Researcher: The target is the bacterial RNA-binding protein KhpA: MTPPRKPTCQTPTTRNSPDPIGEWSVKELVEYIAKLLVDSPDEVSVGEGLVGRTTIIELSVAPDDLGQVIGRQGRTARALRTVLAAAAARENGKAVLEIVE

The starting antibody Fv is: VH: QVQLQQPGAELVQPGTSVRLSCKASGYRFNNYIMHWVKQRPGQGLEWIGEIAIWNDNINYNEKFKTKATLTVDKSSSTAYMQLSSLTSEDSAVYYCTRDHLEVGPFEYWGQGTLVTVSA VL: DIQMTQSPASLSASVGETVTITCRASGNIGDKLAWYQQKQGKSPQLLVYNADKLADGVPSRFSGSESGTQYSLKINSLQPEDFGSYYCQHPGDDTYTFGSGTKLELK

Where does it sit?

Modeller: On a helical patch of the target spanning Pro63 to Arg81, which includes a loop from Gly71 to Gly74, with Leu37 to Asp39 alongside. All structures and binding effects here are computed, not measured. HC and LC mark the antibody's heavy and light chains, each numbered sequentially, and residues without a chain label belong to the target. Each trial is compared with the reference, the best design so far.

Researcher: What does HC Trp54Asn/Asn59Asp do?

Modeller: HC Trp54 lies against Gly67, Gln68, Gly71 and Arg72, while HC Asn59 only grazes Arg72. The variant is a far poorer predicted binder, with no reliable placement on the target. Glycines leave backbone exposed for a flat ring to cover, so losing the ring may be the cause, though the mutations are not separated.

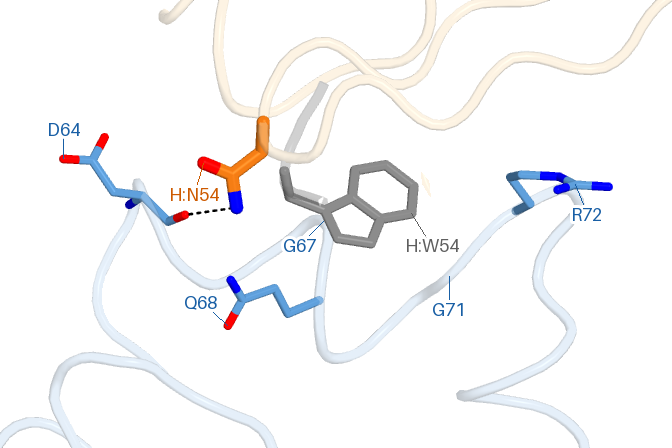
HC Trp54Asn near Gly67, Gln68, Gly71 and Arg72, with the old side chain gray, the new one orange and target residues blue. Each close-up shows one of several predicted models, with close polar atoms joined by dashes; the text counts only contacts that most of the models share.

Researcher: And HC Asn30Gln/Asn31Asp with LC Gly92Arg?

Modeller: HC Asn30 hydrogen-bonds to the backbone of Asp64, and HC Asn31 to that of Pro63, Leu66 and Gly67. LC Gly92 brushes Gln73. This too is a far poorer predicted binder, and its position is uncertain. Aspartate cannot donate hydrogen bonds as asparagine does, and it brings negative charge toward Asp64, which makes it one plausible culprit.

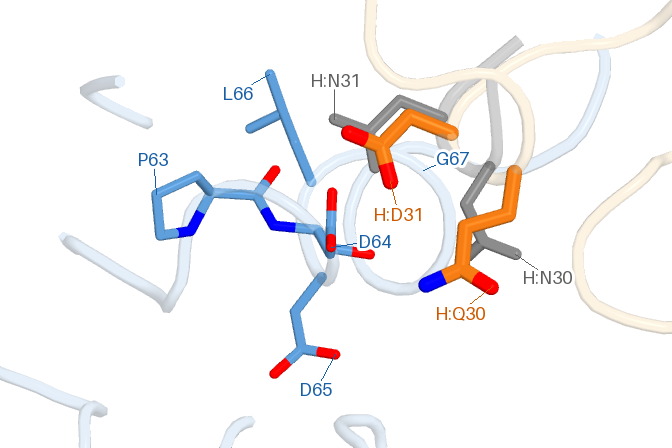
HC Asn30Gln/Asn31Asp, overlaid on the reference pose beside Pro63 to Gly67.

Researcher: What about HC Arg28Gly/Glu102Arg with LC Lys32Arg?

Modeller: HC Arg28 rests on Pro63 and forms a salt bridge with Asp64. HC Glu102 touches Ile70 and pairs with Arg81, and LC Lys32 has no lasting contact. The result is a far poorer predicted binder without a dependable pose. Removing one charge pair while turning another into a likely repulsion could explain it.

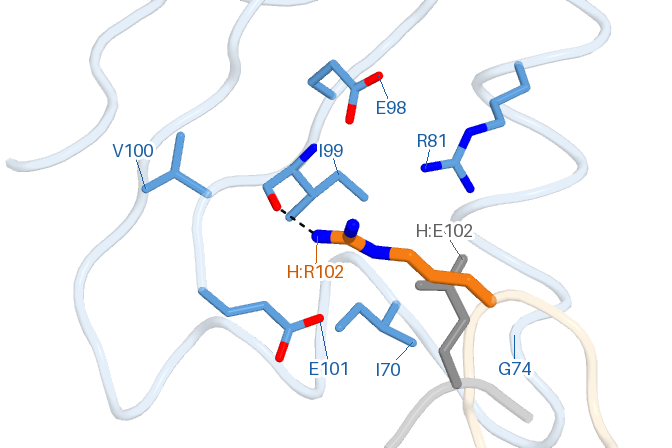
HC Glu102Arg with the target's Ile70, Gly74, Arg81 and Glu98 to Glu101.

Researcher: How does LC Pro91Leu fare?

Modeller: LC Pro91, in CDR-L3, makes no consistent contact with the target. Replacing it gives a far better predicted binder, which becomes the reference. The leucine only skims Gln73, but backbone hydrogen bonds appear from LC Gly92 to Gln73, LC Asp93 to Arg75 and HC Glu102 to Gly74. HC Trp54 leaves Arg72, and LC Asp94 loses its salt bridge to Arg75. Proline restricts the backbone, so removing it probably lets the loop settle against the target.

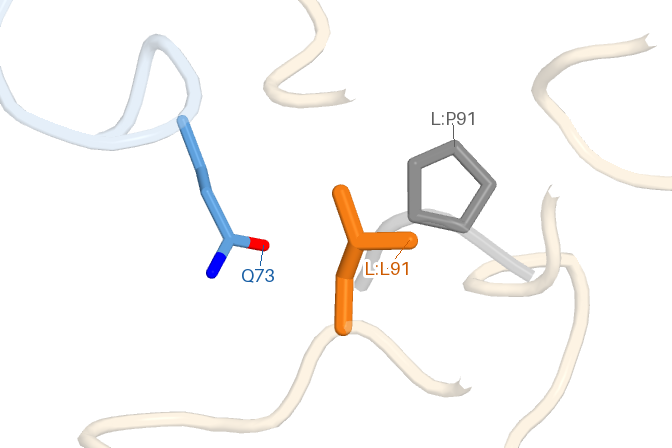
LC Pro91Leu beside Gln73.

Researcher: What happens with HC Glu50Asp/Trp54Tyr?

Modeller: HC Glu50 leans on Arg72 and forms a salt bridge with it, and HC Trp54 now covers Gly67, Gln68 and Gly71. The pair makes a better predicted binder and is carried forward. The shorter aspartate keeps the salt bridge. The tyrosine stays against Gly67 and Gln68 and adds hydrogen bonds involving the backbone, to Gln68 and Arg72. A ring with a polar tip may suit this spot, though either mutation could contribute.

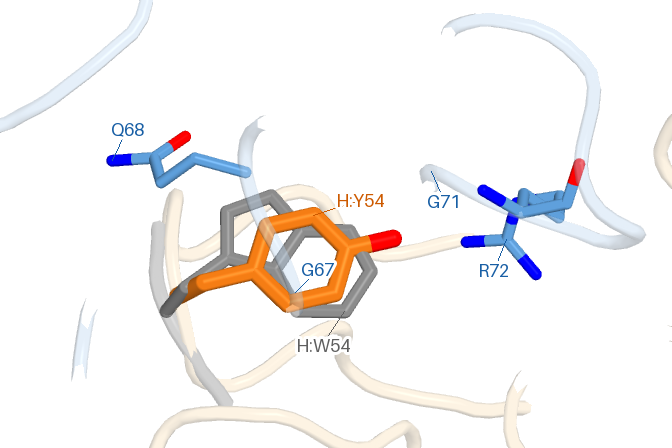
HC Trp54Tyr among Gly67, Gln68, Gly71 and Arg72.

Researcher: And HC Ala52Phe/Val103Thr with LC Asp93Gln?

Modeller: HC Ala52 just reaches Arg72, and HC Val103 just reaches Gln73. LC Asp93 holds Arg75 by a backbone hydrogen bond and a salt bridge. The combination is a better predicted binder and takes over as the reference.

The phenylalanine lies against Gly67 and Arg72, the threonine remains peripheral, and the glutamine keeps the backbone bond while resting on Arg75. HC Tyr54 gives up Gly67 and its backbone bond to Gln68, and now hydrogen-bonds to Asp39. HC Asn30 lets go of Asp64. The new ring may fill a gap and redirect the tyrosine, but no mutation is isolated.

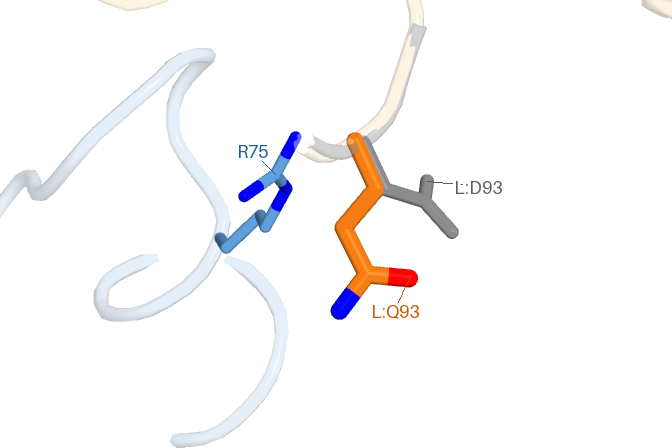
LC Asp93Gln beside Arg75.

Researcher: What does HC Tyr54Trp do in this setting?

Modeller: HC Tyr54 hydrogen-bonds to Asp39 and Asp65 and lies against both, as well as Gln68. Restoring tryptophan yields a far poorer predicted binder. It returns to Gly67, Gln68 and Gly71, leaving the aspartates. HC Phe52 loses Gly67 and HC Asn57 loses its hydrogen bonds to Arg72, although HC Asn30 and LC Gln93 gain bonds. The tyrosine hydroxyl probably matters, and the larger ring may compete with the phenylalanine for room.

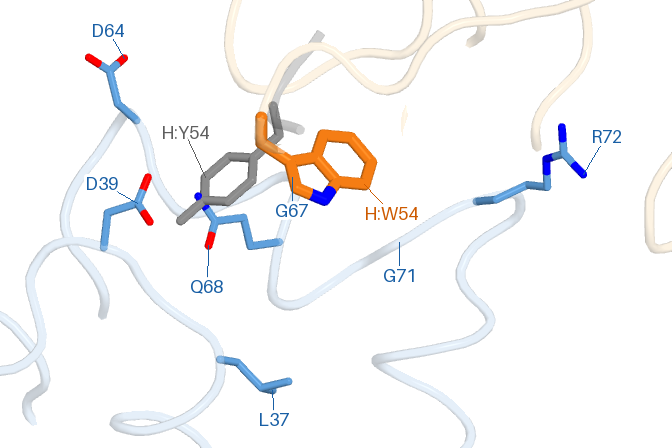
HC Tyr54Trp with Asp39, Gly67, Gln68, Gly71 and Arg72.

Researcher: What about HC Ile58Leu/Gly104Arg with LC Lys32Ala?

Modeller: HC Ile58 grazes Arg72, HC Gly104 grazes Gln73, and LC Lys32 sits near the similarly charged Arg78. Together the mutations give a far poorer predicted binder. The leucine still grazes Arg72, the arginine and alanine find no stable partner, and HC Glu102 loses its backbone bond to Gly74. Replacing the glycine may distort CDR-H3, outweighing any relief of repulsion.

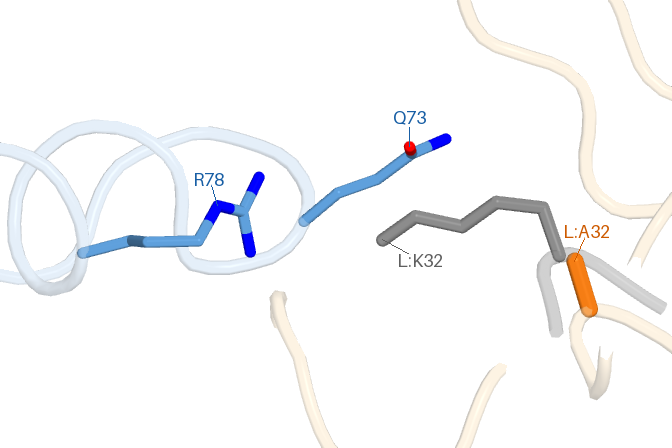
LC Lys32Ala near Gln73 and Arg78.

Researcher: And HC Ile51Leu/Leu101Ile with LC Gln93Lys?

Modeller: HC Ile51 has slight contact with Arg72, HC Leu101 nestles against Leu66 and Ile70, and LC Gln93 rests on Arg75 with its backbone bond. The variant is a comparable predicted binder, so the reference stays. HC Leu51 makes no lasting contact, while the other new residues keep their predecessors' partners. HC Phe52 loses Gly67 and HC Asn30 regains Asp64. The bond at LC 93 uses the backbone, which may be why the side chain can vary.

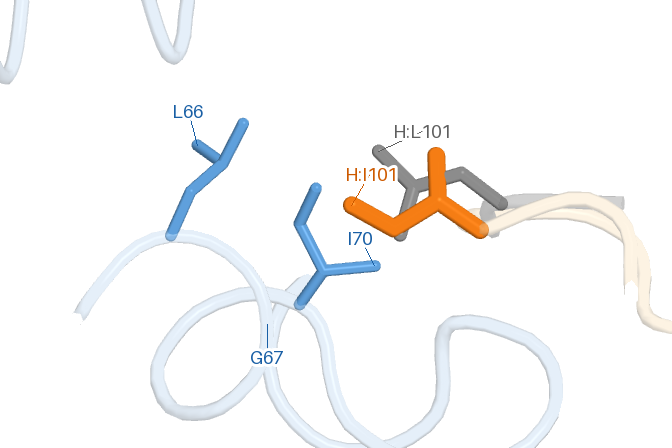
HC Leu101Ile with Leu66, Gly67 and Ile70.

Researcher: What about HC Leu101Trp alone?

Modeller: It replaces the leucine on that hydrophobic pair, Leu66 and Ile70, and the design is a poorer predicted binder. Tryptophan touches the same residues, so the contacts do not explain the drop. It may simply be too bulky.

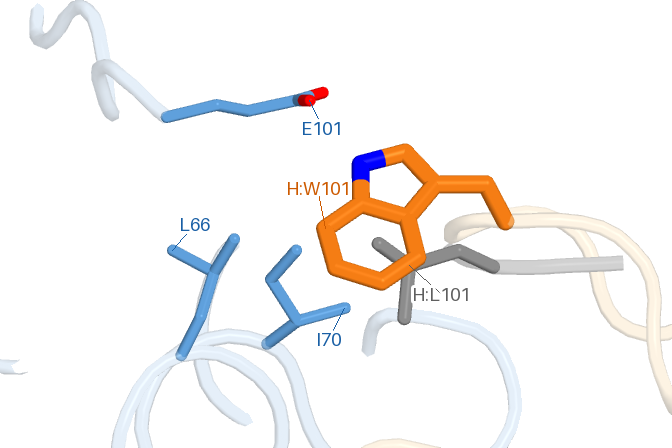
HC Leu101Trp near the target's Leu66, Ile70 and Glu101.

Researcher: How does HC Asn31Arg/Ile58Val do?

Modeller: HC Asn31 bonds to the backbone of Pro63, Leu66 and Gly67 and also touches Asp64, while HC Ile58 is at the edge of Arg72. A far poorer predicted binder results. The valine stays marginal. The arginine touches Leu66 and forms a salt bridge with the target's Glu101, but the backbone bonds are gone. HC Leu101 also shifts from Leu66 toward Gly67, Gly71 and Gln73. The new charge pair apparently cannot replace the small amide's close fit.

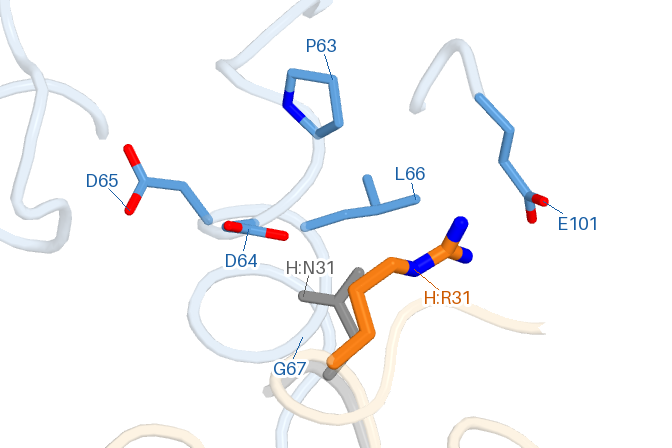
HC Asn31Arg with the target's Pro63 to Gly67 and Glu101.

Researcher: And HC Glu102Tyr with LC Lys32Arg?

Modeller: HC Glu102 touches Ile70, bonds backbone to backbone with Gly74 and pairs with Arg81. LC Lys32 is near Arg78. This is neither a better nor a poorer predicted binder, and it is not kept. The tyrosine retains Ile70 and Gly74 without the salt bridge, and the arginine hydrogen-bonds to Gln73. The bridge to Arg81 seems dispensable, unless the new bond compensates for it.

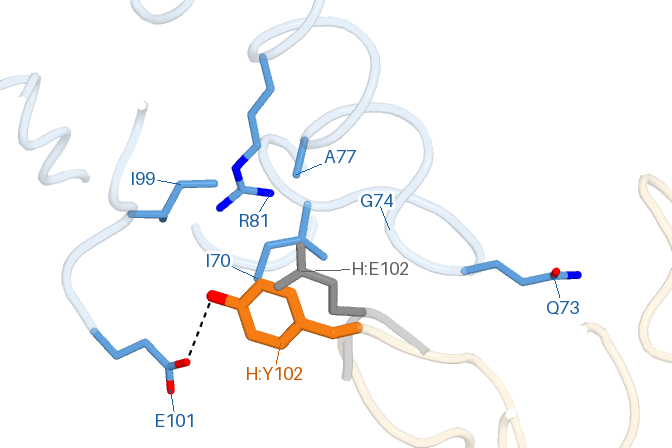
HC Glu102Tyr with Ile70, Gly74 and Arg81.

Researcher: What comes of HC Asn31Lys/Leu101Tyr?

Modeller: These replace the amide that grips the backbone from Pro63 to Gly67 and the leucine on Leu66 and Ile70. The variant is a far poorer predicted binder and cannot be placed with confidence. Both positions probably prefer compact side chains, but their effects cannot be told apart here.

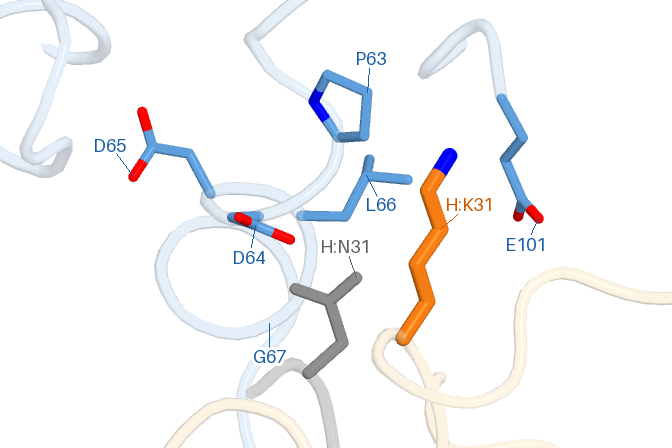
HC Asn31Lys with the target's Pro63 to Gly67 and Glu101.

Researcher: What about HC Ile51Asp?

Modeller: HC Ile51 only brushes Arg72. With aspartate there, the design is an equivalent predicted binder, and the reference stands. The new side chain has no persistent contact, and HC Asn30 regains its bond to Asp64. The position seems to contribute little directly, although this says little about whether the antibody would fold as well.

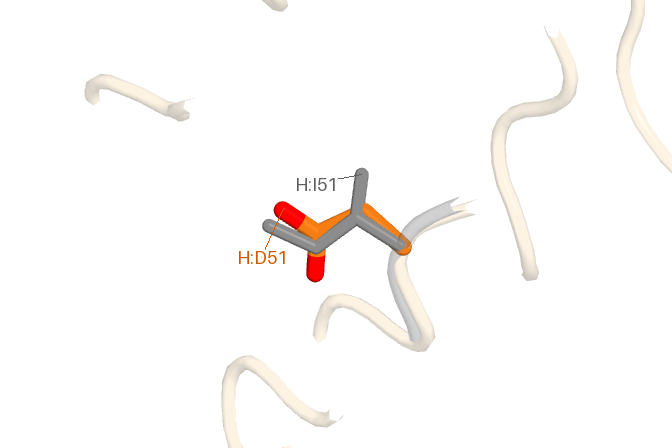
HC Ile51Asp, with no target residue close enough to be drawn.

Researcher: And HC Asn57Ile/Leu101Ser with LC Thr95Val?

Modeller: HC Asn57 holds Arg72 through both backbone and side chain, HC Leu101 covers Leu66 and Ile70, and LC Thr95 has no regular partner. The outcome is a poorer predicted binder. The isoleucine keeps only the backbone bond, the serine scarcely reaches Ile70 and Gly74, and the valine remains uninvolved. Either the missing hydrogen bond or the reduced hydrophobic contact could be responsible.

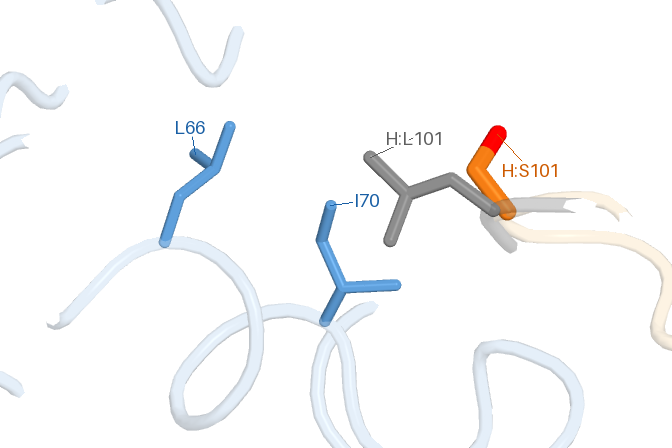
HC Leu101Ser beside Leu66 and Ile70.

Researcher: What does HC Asp50Tyr/Phe52His do?

Modeller: HC Asp50 forms a salt bridge with Arg72, and HC Phe52 lies against Arg72 and Gly67. Changing both produces a far poorer predicted binder with no trustworthy pose. Arg72 would lose its acidic partner and face a more polar ring, and the tyrosine may crowd it.

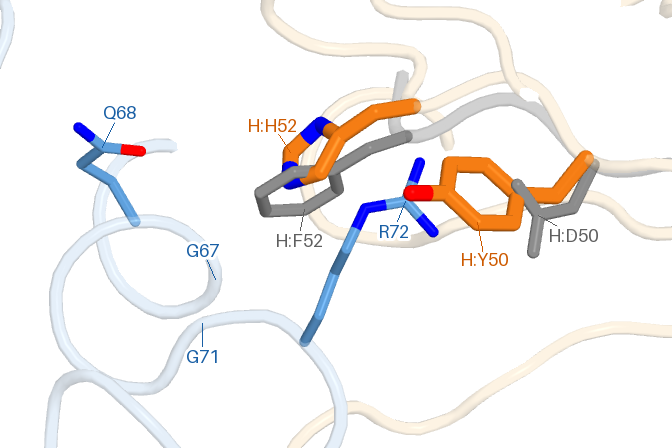
HC Asp50Tyr/Phe52His, overlaid on the reference pose near Gly67, Gln68, Gly71 and Arg72.

Researcher: Which design is best overall?

Modeller: The one carrying HC Glu50Asp/Ala52Phe/Trp54Tyr/Val103Thr and LC Pro91Leu/Asp93Gln. It is a far better predicted binder than the start, and its interface is modelled with confidence.

Its sequence is: VH: QVQLQQPGAELVQPGTSVRLSCKASGYRFNNYIMHWVKQRPGQGLEWIGDIFIYNDNINYNEKFKTKATLTVDKSSSTAYMQLSSLTSEDSAVYYCTRDHLETGPFEYWGQGTLVTVSA VL: DIQMTQSPASLSASVGETVTITCRASGNIGDKLAWYQQKQGKSPQLLVYNADKLADGVPSRFSGSESGTQYSLKINSLQPEDFGSYYCQHLGQDTYTFGSGTKLELK

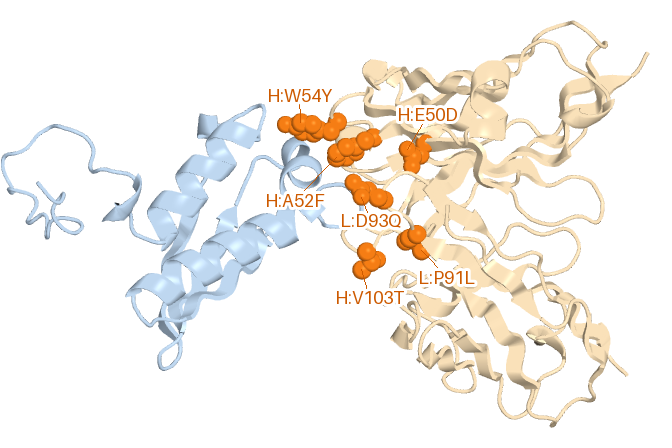
The whole final complex, with the target pale blue, the binder pale orange and side chains that differ from the start as orange spheres.

Researcher: So what does this target want from a binder?

Modeller: The predictions favor surrounding Arg72 with an acid at HC 50, a phenylalanine at HC 52 and an amide at HC 57. They favor tyrosine at HC 54 for Asp39 and Asp65, asparagine at HC 31 for the backbone from Pro63 to Gly67, and a medium aliphatic side chain at HC 101 for Leu66 and Ile70. HC Arg28 supplies a partner for Asp64.

From Gln73 to Arg75, backbone hydrogen bonds seem to count for more than salt bridges, so leucine is favored over proline at LC 91, while LC 93 and HC 102 allow some variety.

The predictions disfavor tryptophan at HC 101, and at HC 54 in this final setting. Charged residues at HC 31 and arginine at HC 102 or HC 104 also look best avoided, though that advice, like the preferences at HC 28, 50, 52 and 57, rests on mutations made in combination.